Researcher: A binder for this site on small ribosomal subunit protein uS8 has to cover hydrophobic side chains on loops while satisfying the backbone polar groups and charges around them. Our candidate is a 75-residue helical minibinder.

Target: MSVNDPIADMLTRIRNGIMAGHAMVAMPSSKIKVEIARILKEEGYIEDYEVAEEAENSARKVLRLKLKYVGERRQRKPVITGLERVSKPGRRIYTPKSEIPWVLSGMGIAILSTPKGVMTGQQARKLGVGGEILCKVW

Starting binder: MNKDDKKYFRMFKADMEEIVKENKGLSKEEIAKILRERALILKAMLDNKKDKKLRERRKKIVEEVLDKVLKKLFQ

Modelled complex:
Amino acid sequence: MSVNDPIADMLTRIRNGIMAGHAMVAMPSSKIKVEIARILKEEGYIEDYEVAEEAENSARKVLRLKLKYVGERRQRKPVITGLERVSKPGRRIYTPKSEIPWVLSGMGIAILSTPKGVMTGQQARKLGVGGEILCKVW
Amino acid sequence: MNKDDKKYFRMFKADMEEIVKENKGLSKEEIAKILRERALILKAMLDNKKDKKLRERRKKIVEEVLDKVLKKLFQ
Repeated sequence: MSVNDPIADMLTRIRNGIMAGHAMVAMPSSKIKVEIARILKEEGYIEDYEVAEEAENSARKVLRLKLKYVGERRQRKPVITGLERVSKPGRRIYTPKSEIPWVLSGMGIAILSTPKGVMTGQQARKLGVGGEILCKVW
Repeated sequence: MNKDDKKYFRMFKADMEEIVKENKGLSKEEIAKILRERALILKAMLDNKKDKKLRERRKKIVEEVLDKVLKKLFQ
């Protein structure tokens, strides 16, 4: 099934996995999804990620995220509390460096696509670049 | 604490104080459980940081903020 917003699909799969208490979620891989996964791992929102071929001799690749929880197995709490798609096909949200939003007064993150790469809002501020706000995570 | 750590402390304290405010209908013991769970989550997030000294400093800040907010809650 084709999707019009692969990033929104990624966030929905993560949200659904968290709600179900799954250890991992999977999705078709793409460069932008791998970059988002990298940031989620670096910022401590997921445990890990990997990219693998869907099957031997397959050109299709699967991105798997290992979700992160704390506490007792049956009473554990997800580290990711919320996910918001900001920029969407047909309504892209760009921000100059001076207007990059803080998420939960800095306790969450915004993930941006910038001329210098995919990065957090904090990283973009330090580099002095603006970009397209892809999503917010808290 | 350096300037970045001081900002982290203030943001963390504000976050936990908002949790207390939003949950005033619960018992103090129930609020304390929520605060301790929040602290566990924040410490778990820090485990992914490569810089060991940064991890340890920030985890101490989490515990210090938690302790201050809990003491005020039970005053």

Modeller: All structures and binding effects here are computed predictions, not measurements. In the binder's first helix, M11, F12 and D15 gather around target M107. In its second, I41 and M45 lie against target V79, while A44 and N48 supply hydrogen bonds. Each design is compared with the parent sequence, meaning the best so far.

Researcher: With M11W and I41V, does the binder become less sticky?

Modeller: Yes, it is predicted to be less sticky. Tryptophan keeps target M107 and trades G106 for W102, while valine retains isoleucine's contacts with target V70 and V79. Neither substitution can be blamed alone.

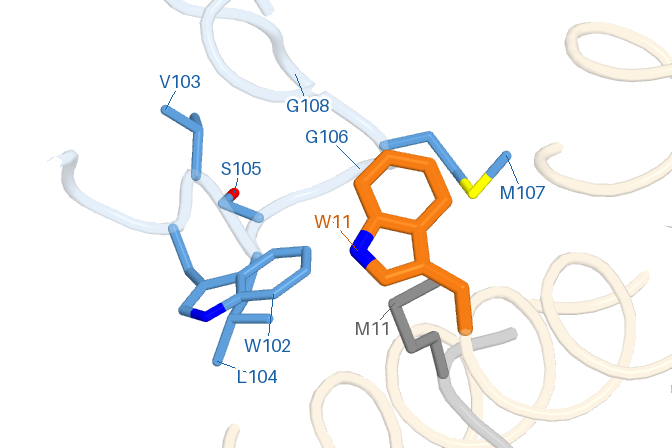
M11W near target W102, G106 and M107, with the old side chain gray, the new one orange and target residues blue. Each close-up shows one of several predicted models, with close polar atoms joined by dashes; the description keeps to bonds found in a majority of the models.

Researcher: Suppose someone swaps in M11N. Is that an upgrade?

Modeller: Yes, a predicted upgrade, and it becomes the parent sequence. Asparagine meets target S105 instead of G106 and keeps M107. Binder K7 and Y8 also gain contact with target W102 and M107, respectively. A polar side chain may suit this loop better.

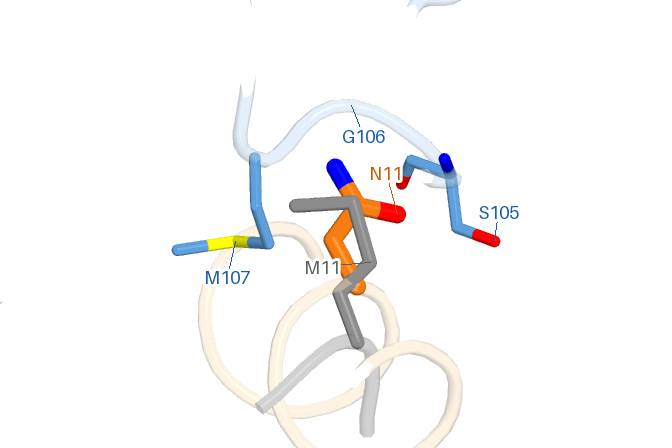
M11N beside target S105, G106 and M107.

Researcher: If we make A44Q, do we lose affinity?

Modeller: Yes, predicted affinity falls sharply. Alanine's backbone hydrogen-bonds to target K68, whereas the glutamine design has no reliable bound structure. The larger side chain may prevent that close approach.

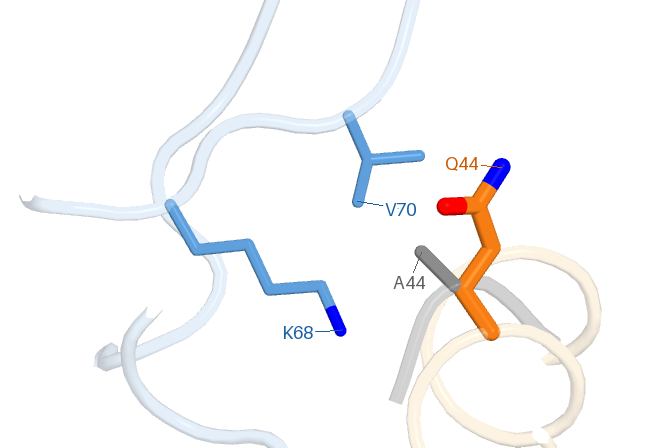
A44Q near target K68 and V70.

Researcher: Should I prioritize N48Y?

Modeller: No, deprioritize it; modelled binding drops steeply. Asparagine hydrogen-bonds to target K68 and the backbone of K41 and I46, and rests against G44. With tyrosine, the binder's placement is uncertain, plausibly because a bulky ring cannot reproduce the amide's network.

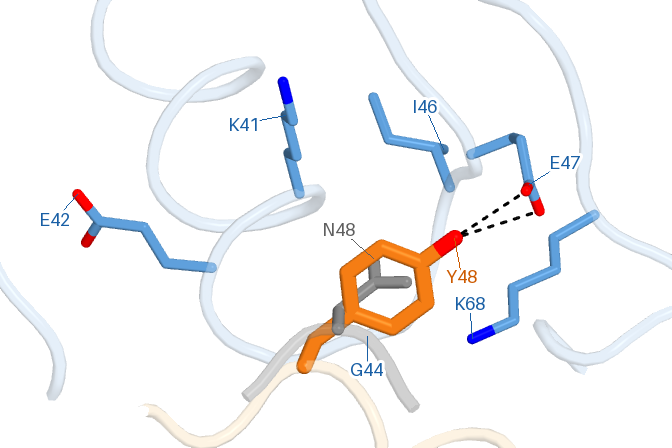
N48Y among target K41, G44, I46 and K68.

Researcher: What's the likely effect of N11F?

Modeller: A loss in binding is expected. Phenylalanine keeps target S105 but loses M107, as do binder Y8, F12 and L42. The ring seems to unsettle the packing around that methionine.

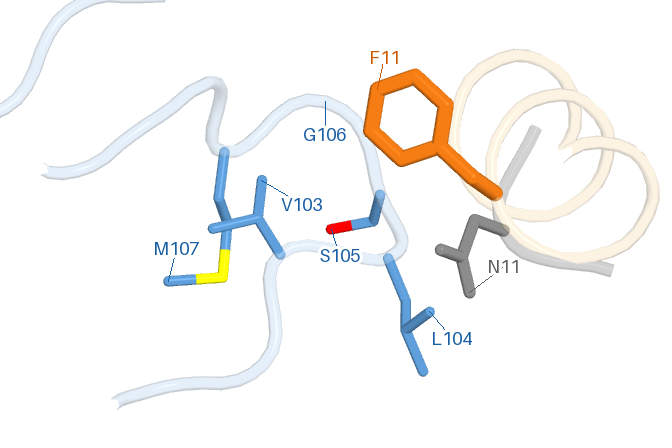
N11F beside target S105 and M107.

Researcher: Does D4L make the binder less sticky?

Modeller: Yes, according to the prediction. This first-helix aspartate only grazes target K126, and leucine only grazes target Q122. Such faint contacts do not explain the loss.

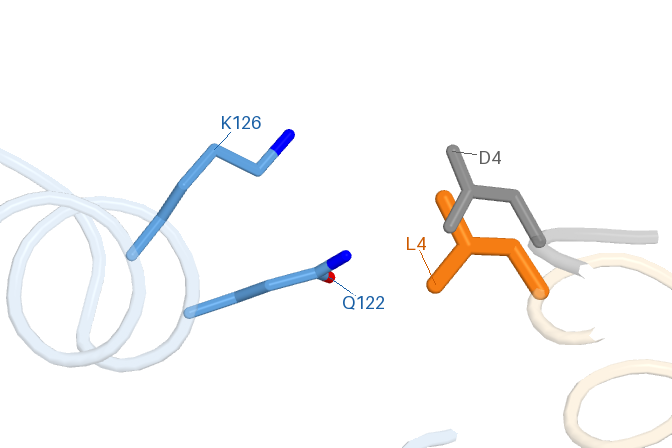
D4L near target Q122 and K126.

Researcher: Would D15H be an upgrade?

Modeller: Yes, a computed upgrade, and it joins M11N in the parent sequence. Histidine keeps target M107 and adds L104, although binder N11 loses its packing against target M107. The ring may cover these hydrophobic residues better than a carboxylate does.

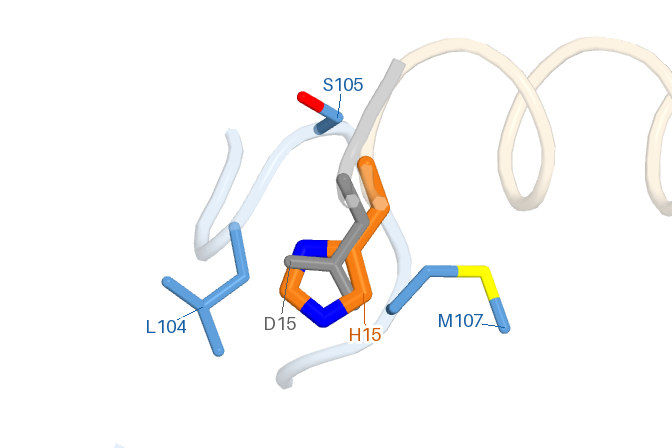
D15H beside target L104, S105 and M107.

Researcher: Do we lose affinity with N11R?

Modeller: No, predicted affinity is kept. Asparagine now only brushes target S105, G106 and M107, while arginine reaches target W102. The new contact brings no advantage, so asparagine stays.

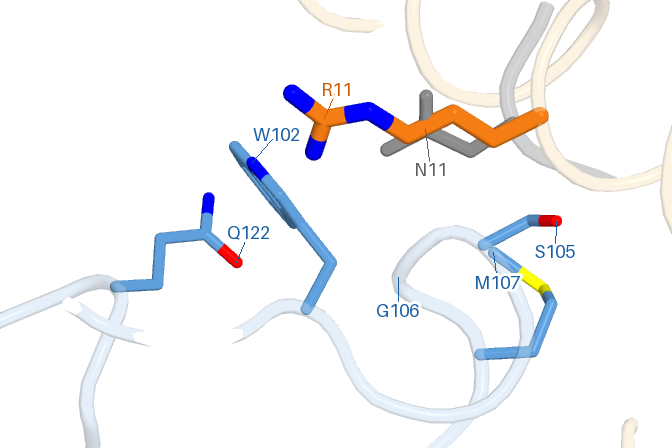
N11R near target W102, S105 and M107.

Researcher: Does D4M deserve priority?

Modeller: Not particularly; modelled binding is unchanged. Methionine, like aspartate, merely skims target K126.

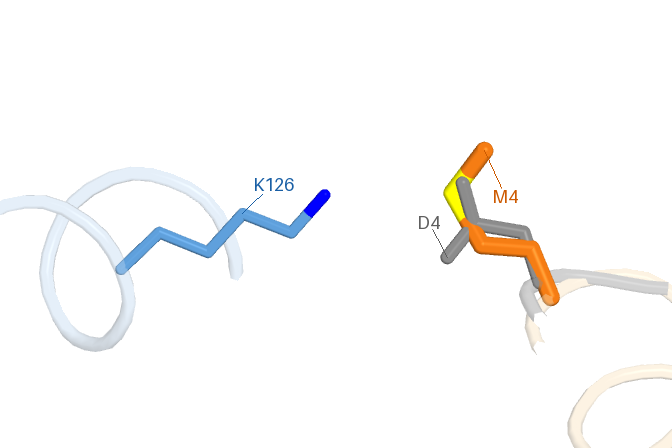
D4M near target K126.

Researcher: What should I expect from H15F with R38V?

Modeller: A large predicted loss. Phenylalanine holds target M107 but gives up L104, and valine in the second helix drops arginine's light contacts with target T81 and L104. A salt bridge from binder D4 to target K126 appears without rescuing the design. Either substitution, or both, could be responsible.

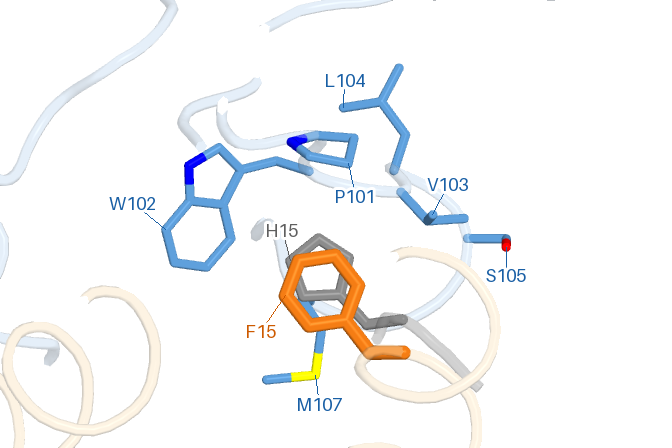
H15F near target L104 and M107.

Researcher: Is the D4N variant less sticky?

Modeller: No, it is computed to be about equally sticky. The marginal contact with target K126 disappears, apparently at little cost.

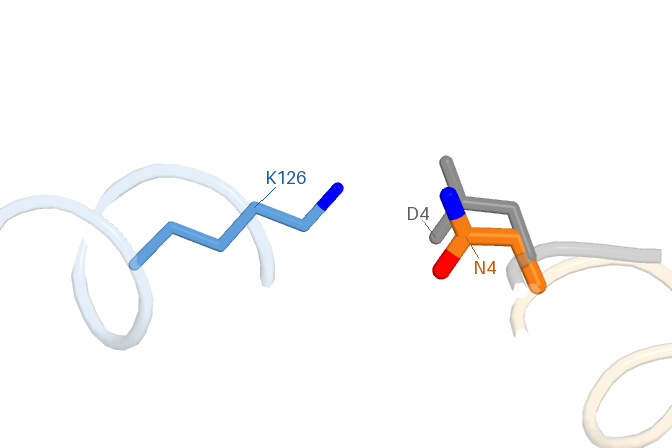
D4N near target K126.

Researcher: Suppose we combine R38A and M45R. Is that an upgrade?

Modeller: No, more of a wash in the predictions. Arginine preserves methionine's packing against target G44, Y45 and V79, adding hydrogen bonds to Y45 and the backbone of V79 and M107. Alanine loses the faint contacts with target T81 and L104. The effects may cancel, or the cost of burying a charge may offset the new bonds.

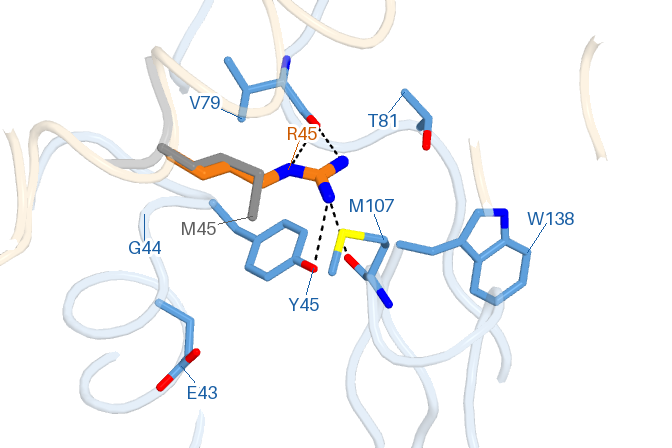
M45R among target G44, Y45, V79 and M107.

Researcher: If we pair H15D with M45R, does affinity fall?

Modeller: No, predicted affinity holds. Aspartate keeps target M107 but loses L104. Arginine makes the contacts just described, plus a hydrogen bond to the backbone of target W138. It may compensate for losing histidine, but no design tests it alone, and the parent sequence stays.

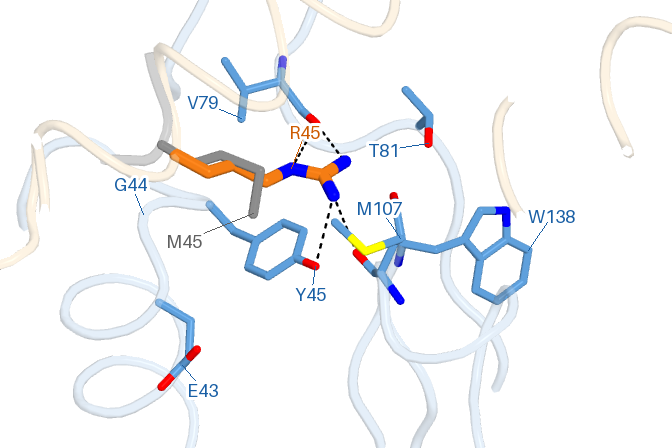
M45R among target Y45, V79, M107 and W138.

Researcher: Should I prioritize L40F?

Modeller: There is no particular reason to; computed binding is level. Either side chain on the second helix lies against target V70. Binder D4 gains its salt bridge to target K126, with no evident benefit.

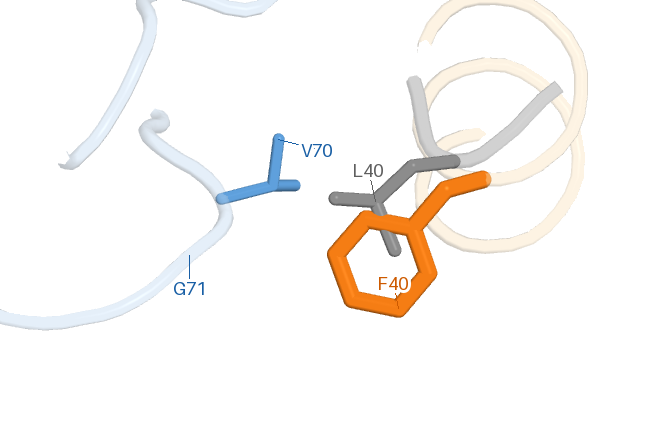
L40F beside target V70 and G71.

Researcher: What's the likely effect of F12A with K53G?

Modeller: A predicted gain in binding, so both enter the parent sequence. Alanine still touches target M107, as phenylalanine does, and position 53 in the third helix has no stable target contact either way. Binder D4 forms a salt bridge with target K126, but that also occurs in designs that do not improve. The contacts leave the gain unexplained, and neither substitution can take sole credit.

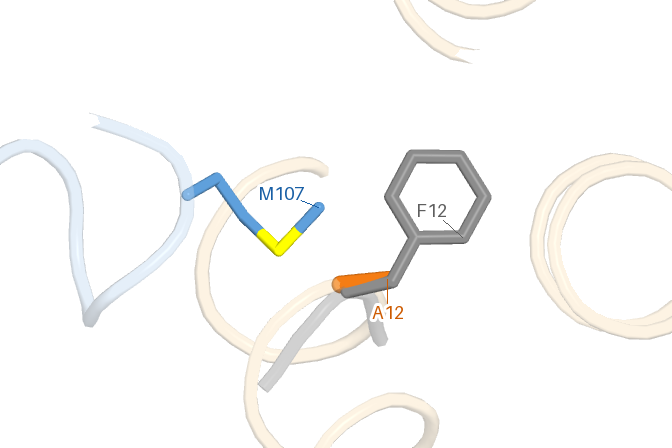
F12A beside target M107.

Researcher: With N11Q and E37D, is the binder less sticky?

Modeller: No, about equally sticky as modelled. Asparagine's packing against target S105 and M107 gives way to glancing contacts along that loop. Meanwhile binder D37 packs against target K77 and forms a salt bridge, where glutamate only grazes it, though binder K33 brings a like charge nearby. These changes may balance, and neither substitution is kept.

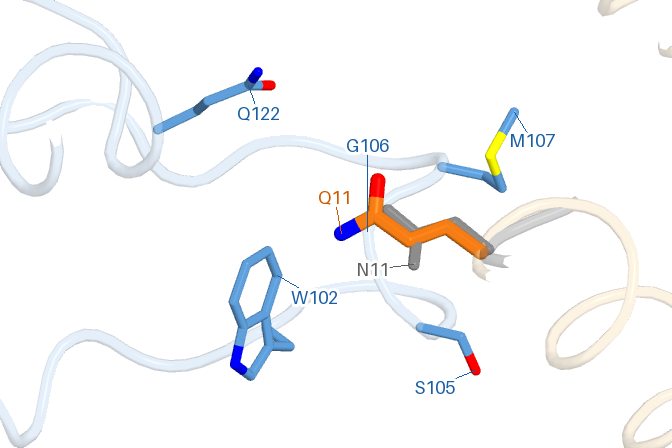
N11Q near target W102, S105, G106 and M107.

Researcher: Would D4L be an upgrade on this parent sequence?

Modeller: No, a predicted wash. Leucine gives up the salt bridge to target K126 and finds no lasting partner, suggesting that the bridge contributes little. Given the earlier loss, D4L's effect may depend on the surrounding sequence.

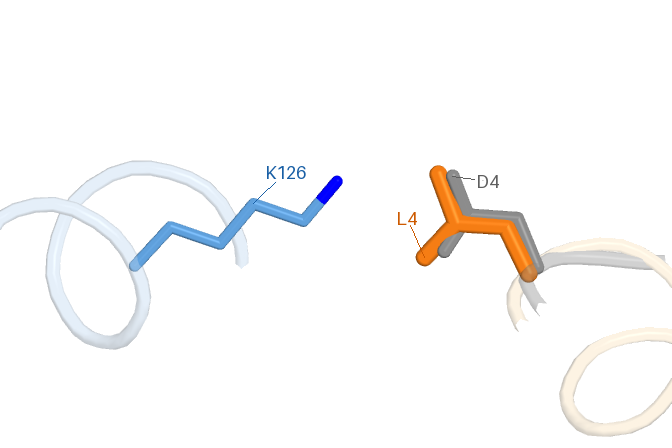
D4L near target K126.

Researcher: If we make L40S, do we lose affinity?

Modeller: No, affinity is expected to hold. Leucine only brushes target V70 in this parent sequence, and serine does likewise.

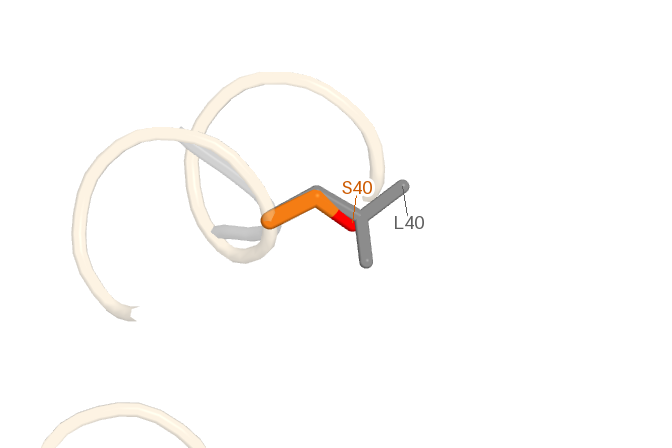
L40S, with no target residue close enough to be drawn.

Researcher: Which design is best overall?

Modeller: The one carrying M11N, F12A, D15H and K53G. It is predicted to bind far better than the start, with a confidently modelled interface.

Its sequence: MNKDDKKYFRNAKAHMEEIVKENKGLSKEEIAKILRERALILKAMLDNKKDKGLRERRKKIVEEVLDKVLKKLFQ

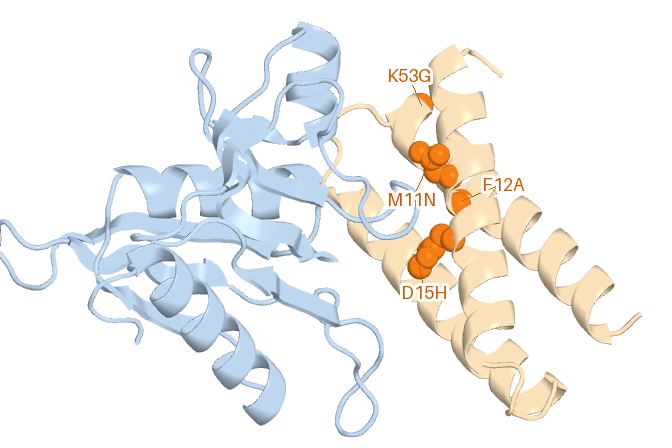
The final complex, with the target pale blue, the binder pale orange and side chains that differ from the start as orange spheres.

Researcher: So what does this target want from a binder?

Modeller: The predictions favor a small residue at binder position 44, where the backbone meets target K68, and asparagine at 48 to hydrogen-bond with that lysine and the target backbone. Binder I41 and M45 provide hydrophobic cover for target V79, though arginine at 45 is tolerated in the pairs tried.

Around target M107, they favor a cluster of binder Y8, N11, A12, H15 and L42. Position 11 does best with a polar side chain, histidine at 15 extends the contact to target L104, and alanine suffices at 12, at least alongside K53G. Binder positions 4 and 40 offer little to gain, and extra salt bridges or hydrogen bonds do not reliably help. The predictions argue against aromatic rings at 11, the pairing of H15F with R38V, and bulkier replacements at 44 or 48.